The target was a DUF7688 domain-containing protein from Bacteroidales.

Target sequence: MKTEIRQNGKVILSSTDDISIPMIFKNLCGKNFSGDEYRNYLRTVCRDIGVTTGAIEYYAYNVLIEKATIPEF

Starting nanobody sequence: EVQLVESGGGLVQPGGSLTLSCAASGFTRRVLVQAWYRQAPGKKRELVAGVFGVLVKKYMDSVKGRFTISRDNAKNSVYLQMNSLRAEDTAVYYCAAARKGYGGPLERYWGQGTLVTVSS

This is the structural model for those sequences.
Amino acid sequence: MKTEIRQNGKVILSSTDDISIPMIFKNLCGKNFSGDEYRNYLRTVCRDIGVTTGAIEYYAYNVLIEKATIPEF
Amino acid sequence: EVQLVESGGGLVQPGGSLTLSCAASGFTRRVLVQAWYRQAPGKKRELVAGVFGVLVKKYMDSVKGRFTISRDNAKNSVYLQMNSLRAEDTAVYYCAAARKGYGGPLERYWGQGTLVTVSS
Repeated sequence: MKTEIRQNGKVILSSTDDISIPMIFKNLCGKNFSGDEYRNYLRTVCRDIGVTTGAIEYYAYNVLIEKATIPEF
Repeated sequence: EVQLVESGGGLVQPGGSLTLSCAASGFTRRVLVQAWYRQAPGKKRELVAGVFGVLVKKYMDSVKGRFTISRDNAKNSVYLQMNSLRAEDTAVYYCAAARKGYGGPLERYWGQGTLVTVSS
């Protein structure tokens, strides 16, 4: 099974395991933080992963599973 | 060299508790996901619990409410608190970690495992 995070038509992360990509995707667009702490966390993680604010997509087997938005930070 | 070392396994009676620990070393880039898997004799390895960051956690249905995964990001250490243990939890437990590899694919690493036996 191959899962991916894509942004702007580019594959940013991929994995063959069944948990990593969906967990990362959920957290990039999650709501567990607020204010400056959340923004700093997102800034660090997005830099490490190579994604920016805006639309982001989760694919499995080359099929779009879910779209979400990384908030501005 | 990346290494994951599990500890905390052992023999425990049904209803008992254990805490598993996983120490990670040799990572030069951020670890994105850490997880615990288990493998019972004659069965396939299965996910038990996973964590991204500190707050985003996932559990298999049969351990929800009994097991808690936690992570110390400063040490790249992950823990599994196991309560209300049952005979069916008997397995070798493996720590796993995933980080971003060059070019996008996640790189996944495994420990050698720690045995948990739940028996009267």

All structures and binding outcomes described here were computed, not measured.

## Round 1: G50, F52 and G104

For binding to the target, the binder changes G50->Y, F52->V and G104->I (numbered sequentially along the chain) were predicted to be neutral together. Y50 packed on target M23 and I104 on target I12, L13 and S14, while the smaller V52 lost target I24 and V45. Gains and losses may have cancelled. The starting design remained the parent, the best design so far.

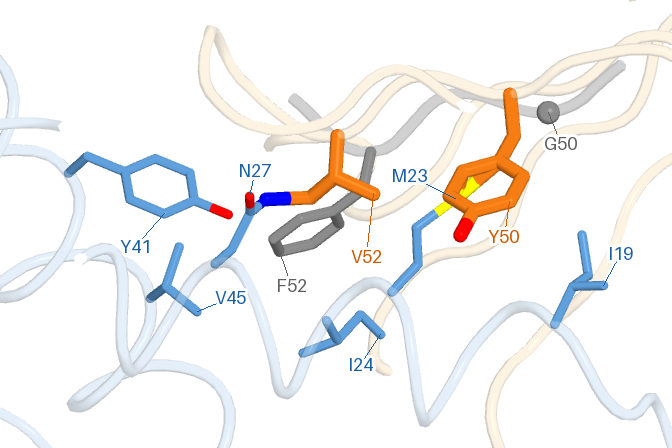
F52->V and G50->Y near target M23, I24, N27 and V45, with old side chains gray, new ones orange and target residues blue. The close-ups each come from a single predicted structure, whose polar contacts are dashed; the text goes by what most predictions agree on, which may be fewer bonds.

## Round 2: V33, V56 and R108

In the variant with V33->I, V56->F and R108->K, modelled binding was stronger than in the parent. In CDR1, I33 kept target S20 and I24 and also reached M23. F56 still lay against target M23 and N27, and K108 preserved the salt bridge to target D17. Fuller hydrophobic packing around target M23 may have helped, although no change was tested alone. All three were carried forward.

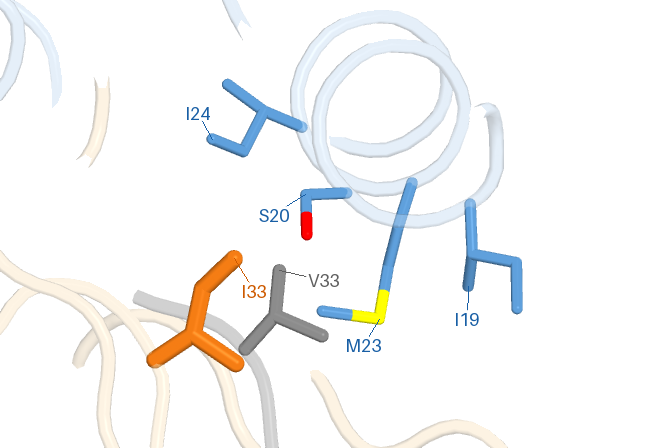
V33->I beside target I19, S20, M23 and I24.

## Round 3: R30, F56 and K100

The variant with R30->K, F56->T and K100->V was expected to show weaker binding than the parent. Although still positive, K30 lost the salt bridge to target D48, and T56 no longer reached target N27. V100 exchanged a hydrogen bond to the target I49 backbone for packing on D48 and I49, apparently too little compensation.

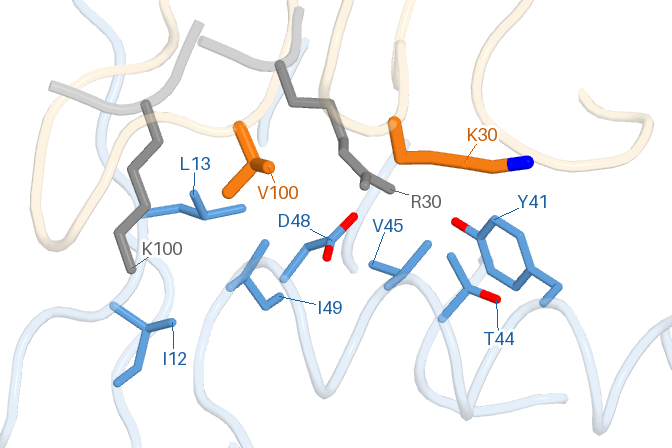
K100->V and R30->K with target L13, D48 and I49.

## Round 4: A98

Versus the parent, the A98->E variant was predicted to be a much stronger binder. Alanine at this CDR3 position had made no lasting contact, whereas glutamate hydrogen-bonded to S20 on a target helix. Binder Y37 also gained packing on target I19, and binder L106 on target I21. A carboxylate long enough to reach the serine probably helped seat the surrounding interface. The variant became the parent.

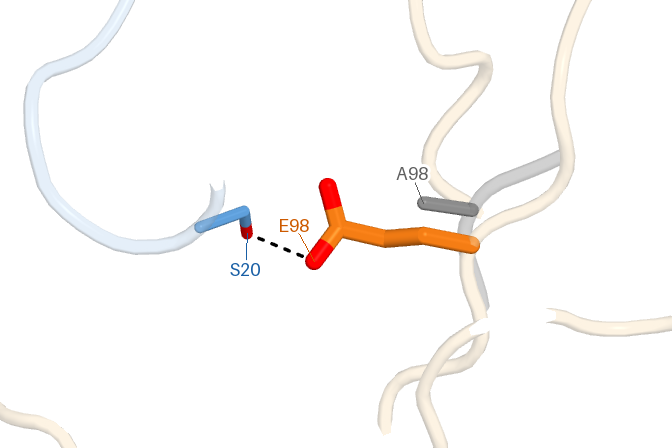
A98->E and target S20.

## Round 5: K58

Once K58->N was in the sequence, computed affinity was essentially unchanged. Asparagine kept the packing on target M23 and added a hydrogen bond to target N27, while binder F56 moved from target M23 toward F33 and Y41. The rearrangement brought no evident net gain, and the parent was retained.

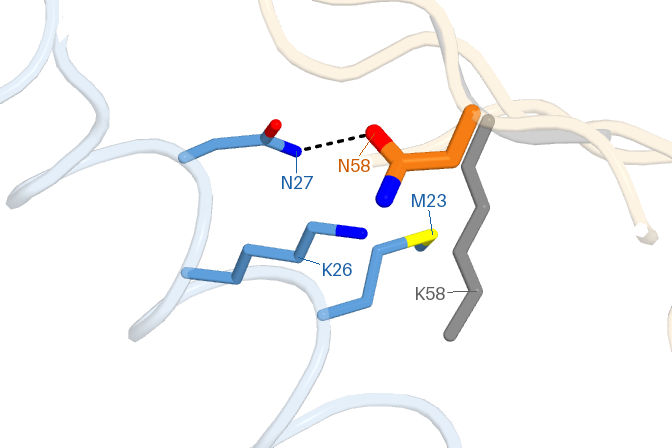
K58->N near target M23, K26 and N27.

## Round 6: F52

With F52->L, the binder was expected to bind about as tightly as the parent. Leucine kept target I24 and N27 and the backbone hydrogen bond to target Y41, but lost target V45 and I49. An aromatic ring thus seemed dispensable at this CDR2 position. The parent stayed the same.

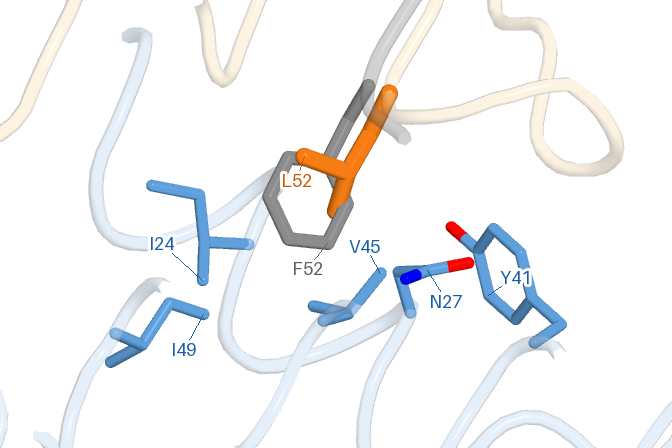
F52->L among target I24, N27, Y41, V45 and I49.

## Round 7: R30, F52 and P105

Together, R30->W, F52->Y and P105->S were predicted to be detrimental. W30 packed on target T44 and V45 but gave up the D48 salt bridge. Y52 lost target N27 and I49, and S105 traded packing on target M1 for a hydrogen bond to S14. As in round 3, the missing salt bridge was a plausible contributor.

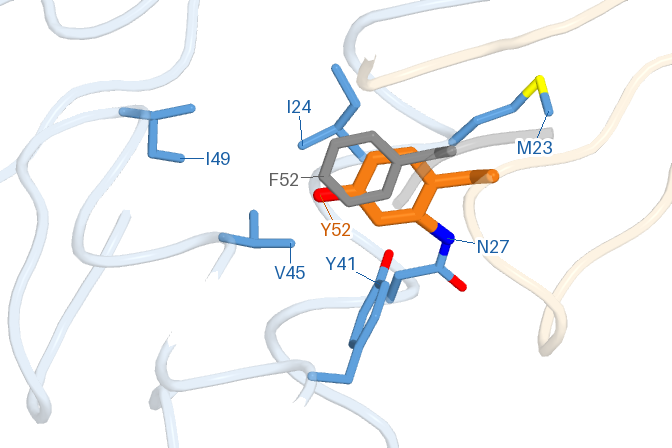
F52->Y with target I24, N27, Y41, V45 and I49.

## Round 8: L55 and E98

In the variant with L55->H and E98->L, modelled binding was weaker than in the parent. The more polar H55 came away from target Y41 and found no stable partner. L98, whose side chain cannot hydrogen-bond, only grazed target D17 and S20. Either loss could have accounted for the decline.

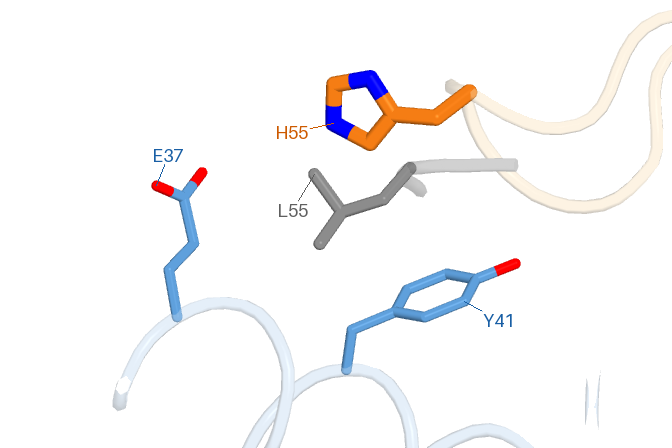
L55->H near target E37 and Y41.

## Round 9: I33, G104 and K108

The variant with I33->Q, G104->D and K108->S was expected to bind far more weakly than the parent. Q33 retained only target I24, and S108 replaced the salt bridge to target D17 with a hydrogen bond to S20. D104 added contacts with target V11, L13 and S14. The binder also shifted on the target, making the individual effects hard to separate.

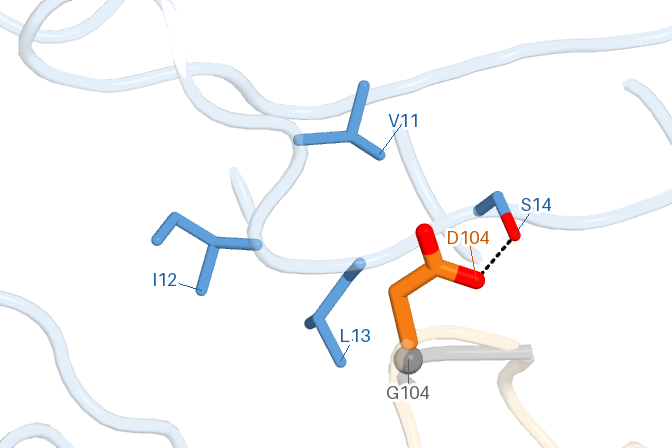
G104->D alongside target V11, I12, L13 and S14.

## Round 10: F52, L55 and F56

Versus the parent, the variant with F52->L, L55->S and F56->L was predicted to be the weaker binder. S55 lost target Y41 and merely brushed E37, while L52 and L56 both packed on that tyrosine. Because F52->L alone had been neutral, the smaller side chains at binder positions 55 and 56 were the likelier cause.

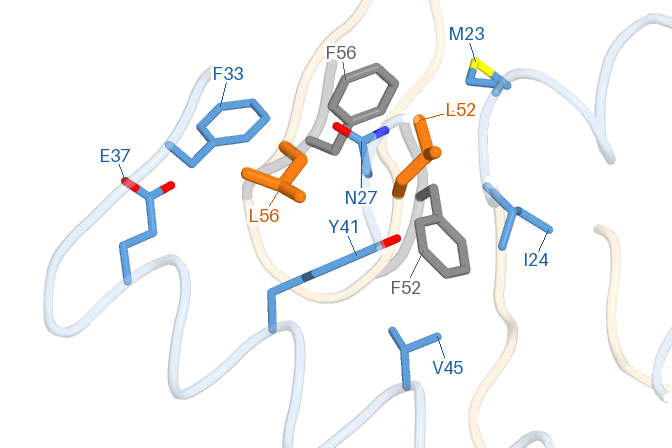
F52->L and F56->L with target M23, I24, N27 and Y41.

## Round 11: F52 and K58

Once F52->L and K58->N were both in the sequence, computed affinity was higher. L52 packed on target I24 and V45, N58 stayed on target M23, and binder F56 left M23 for target F33. Each change had been neutral alone, so the benefit appeared to need both, perhaps because two smaller neighbours let the F56 ring settle against a hydrophobic patch. Both were carried forward.

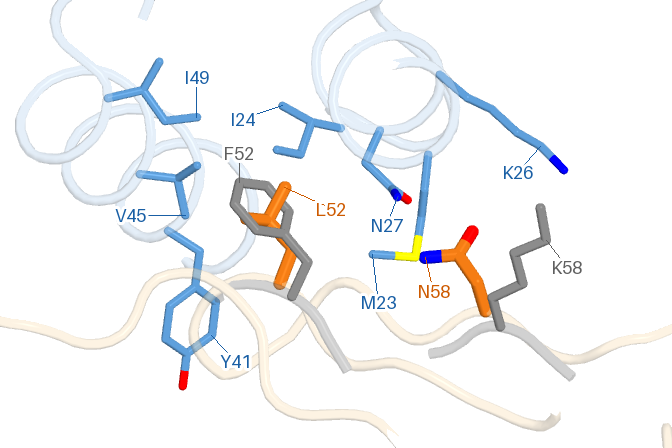
F52->L and K58->N near target M23, I24, N27 and V45.

## Round 12: F56 and K108

With F56->W and K108->Y, the binder was expected to bind less tightly. W56 gained a hydrogen bond to target N27 and packing on Y41, but lost target L42 and V45. Y108 hydrogen-bonded to target S15, D17 and S20 in place of the D17 salt bridge. The added hydrogen bonds apparently did not repay the lost charge pairing and aliphatic contacts.

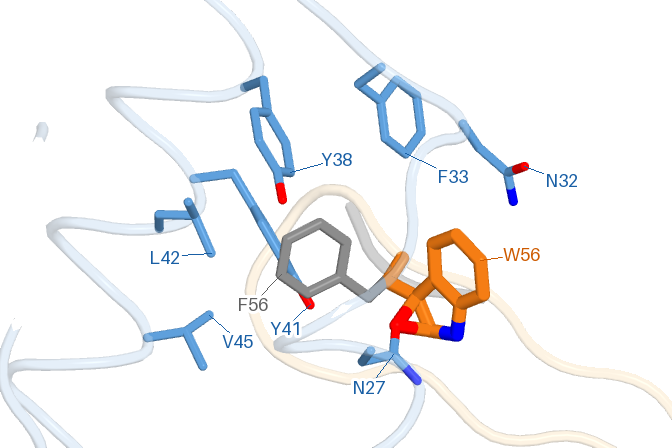
F56->W among target N27, F33, Y41, L42 and V45.

## Round 13: K100 and G104

For binding to the target, K100->V with G104->V was predicted to be strongly detrimental. The short V100 lost both the packing on target L13 and the hydrogen bond to the target I49 backbone. V104 packed along the target strand, but binder P105 and L106 lost target M1 and I21, respectively, suggesting that CDR3 sat less well.

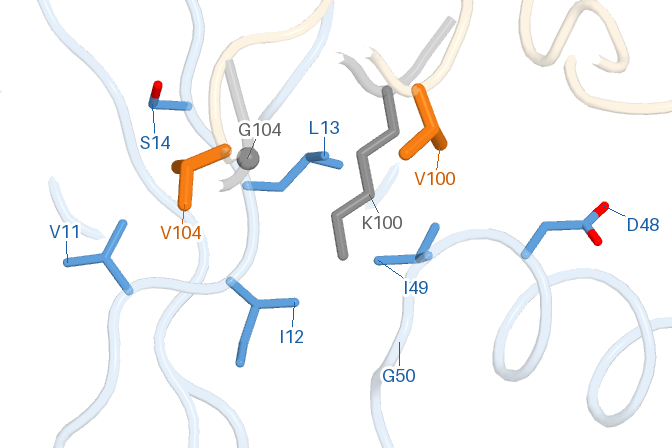
G104->V and K100->V with target I12, L13, S14, D48 and I49.

## Round 14: G104

In the G104->K variant, modelled binding was much weaker than in the parent. Lysine kept the backbone hydrogen bond to target S14 and touched V11, while binder L106 moved from target I21 to L13. These modest differences did not fully explain so large a loss. Glycine may allow a loop geometry that lysine disfavors, although isoleucine had been tolerated alongside other changes in round 1.

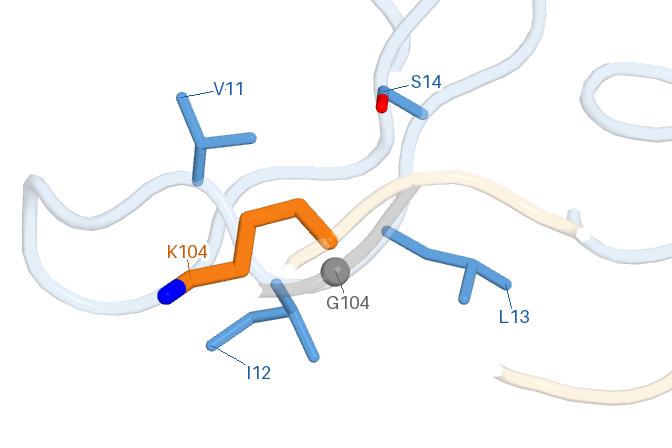
G104->K beside target V11, I12, L13 and S14.

## Round 15: L32 and L55

The variant with L32->R and L55->W was expected to show far weaker binding than the parent. L32 had packed on target D48 and I49, whereas arginine held no steady contact, and the salt bridge from binder R30 to target D48 also disappeared. W55 kept target Y41 and added E37, so the disruption of CDR1 seemed the more probable cause.

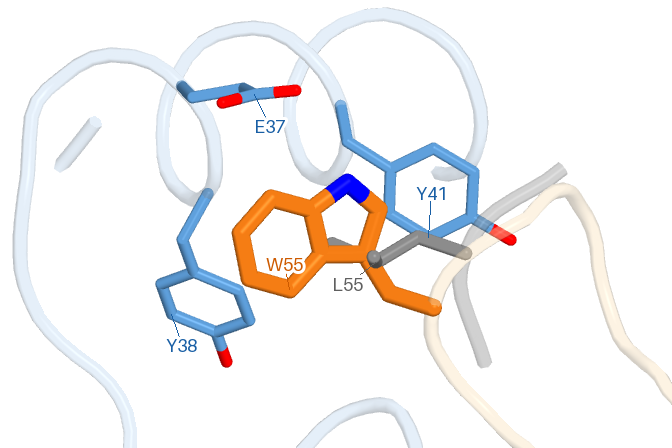
L55->W near target E37, Y38 and Y41.

## Round 16: L32, L52 and L106

Versus the parent, the variant with L32->F, L52->F and L106->D was predicted to be a much weaker binder. It could not be placed reliably on the target, so its contacts were unknown. In the parent, L106 had packed on target I21, and a carboxylate would probably suit that nonpolar site poorly.

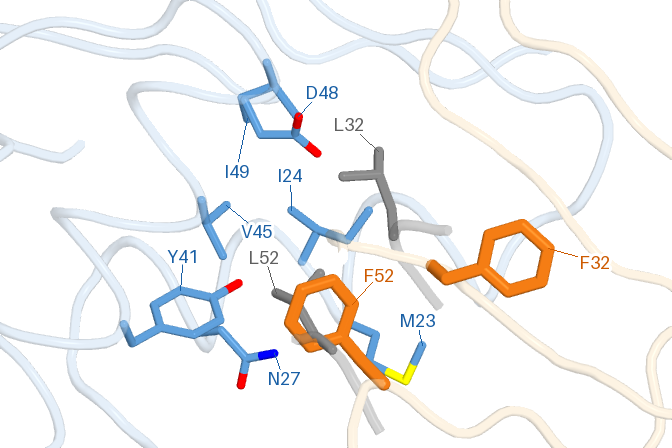
L52->F and L32->F with target I24, V45, D48 and I49.

## Round 17: I33 and G104

Once I33->G and G104->R were in the sequence, computed affinity was far lower. Removing the I33 side chain abolished its packing on target M23 and I24. R104 kept the backbone bond to target S14, packed on V11 and I12, and hydrogen-bonded to the V11 backbone. Both the lost packing and the long cationic residue, reminiscent of round 14, may have contributed.

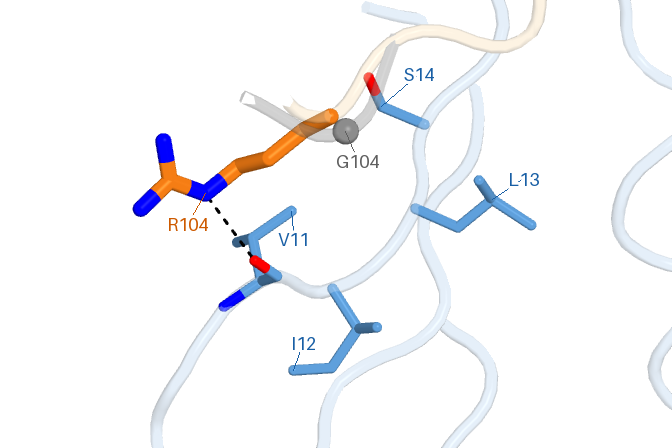
G104->R alongside target V11, I12, L13 and S14.

## Round 18: G53, E98 and P105

With G53->V, E98->Y and P105->G, the binder was expected to bind less tightly. V53 gained packing on target V45, while G105 lost target M1. Y98 replaced a like-charge approach to target D17 with a hydrogen bond, but no longer hydrogen-bonded to target S20. As in round 8, losing that bond may have mattered.

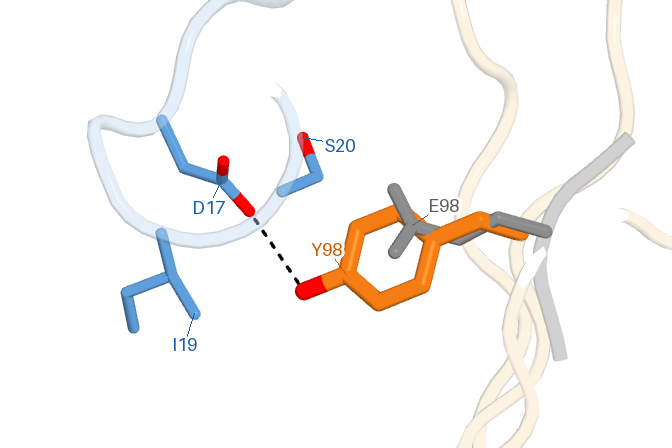
E98->Y near target D17, I19 and S20.

## Round 19: L32 and G104

The pair L32->F and G104->S was predicted to be detrimental to binding. F32 kept target I49 but lost D48. S104 added packing on target V11 and L13 and a further hydrogen bond to S14. The contacts alone did not explain the decline.

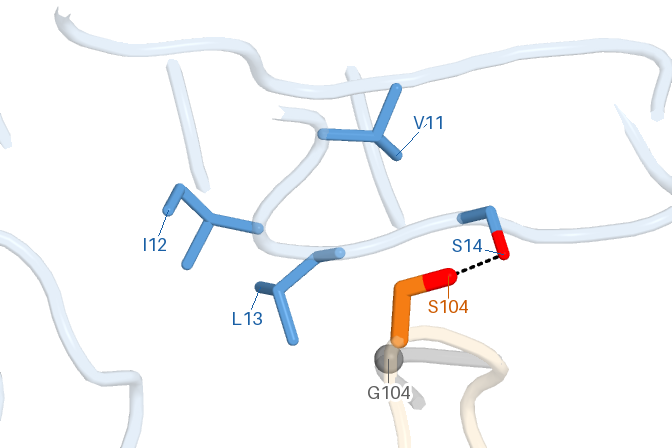
G104->S beside target V11, I12, L13 and S14.

## The resulting design

The best design was the round 11 variant, which carried V33->I, F52->L, V56->F, K58->N, A98->E and R108->K. It was predicted to bind far better than the starting nanobody, with a confidently modelled interface.

Final sequence: EVQLVESGGGLVQPGGSLTLSCAASGFTRRVLIQAWYRQAPGKKRELVAGVLGVLFKNYMDSVKGRFTISRDNAKNSVYLQMNSLRAEDTAVYYCAAERKGYGGPLEKYWGQGTLVTVSS

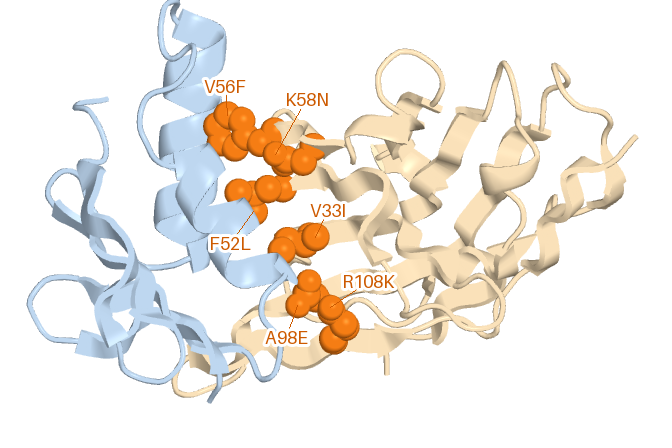
The final complex, with the target pale blue, the binder pale orange and side chains that differ from the start as orange spheres.

Against the target's helices, the predictions favored closely fitting hydrophobic side chains: binder L32 on target D48 and I49, I33 on target M23 and I24, L55 on target Y38 and Y41, and F56 on target N27, F33, L42 and V45. Binder L52, on target I24 and V45, was favored when paired with N58.

Around this core they favored specific polar partners. The best supported was binder E98, hydrogen-bonded to target S20. Combined changes also pointed to keeping R30 for target D48, K108 for target D17 and K100 for the target I49 backbone. Along the target strand, they favored binder G104 and L106, whose backbones paired with target S14.

The predictions argued against lysine at binder position 104, and no other replacement of that glycine appeared in an improved design, despite the added contacts. Less directly, they disfavored charged or polar residues at positions 32, 33, 55 and 106, smaller or larger replacements for F56, and giving up the salt bridges or the bond to target S20 for extra contacts elsewhere.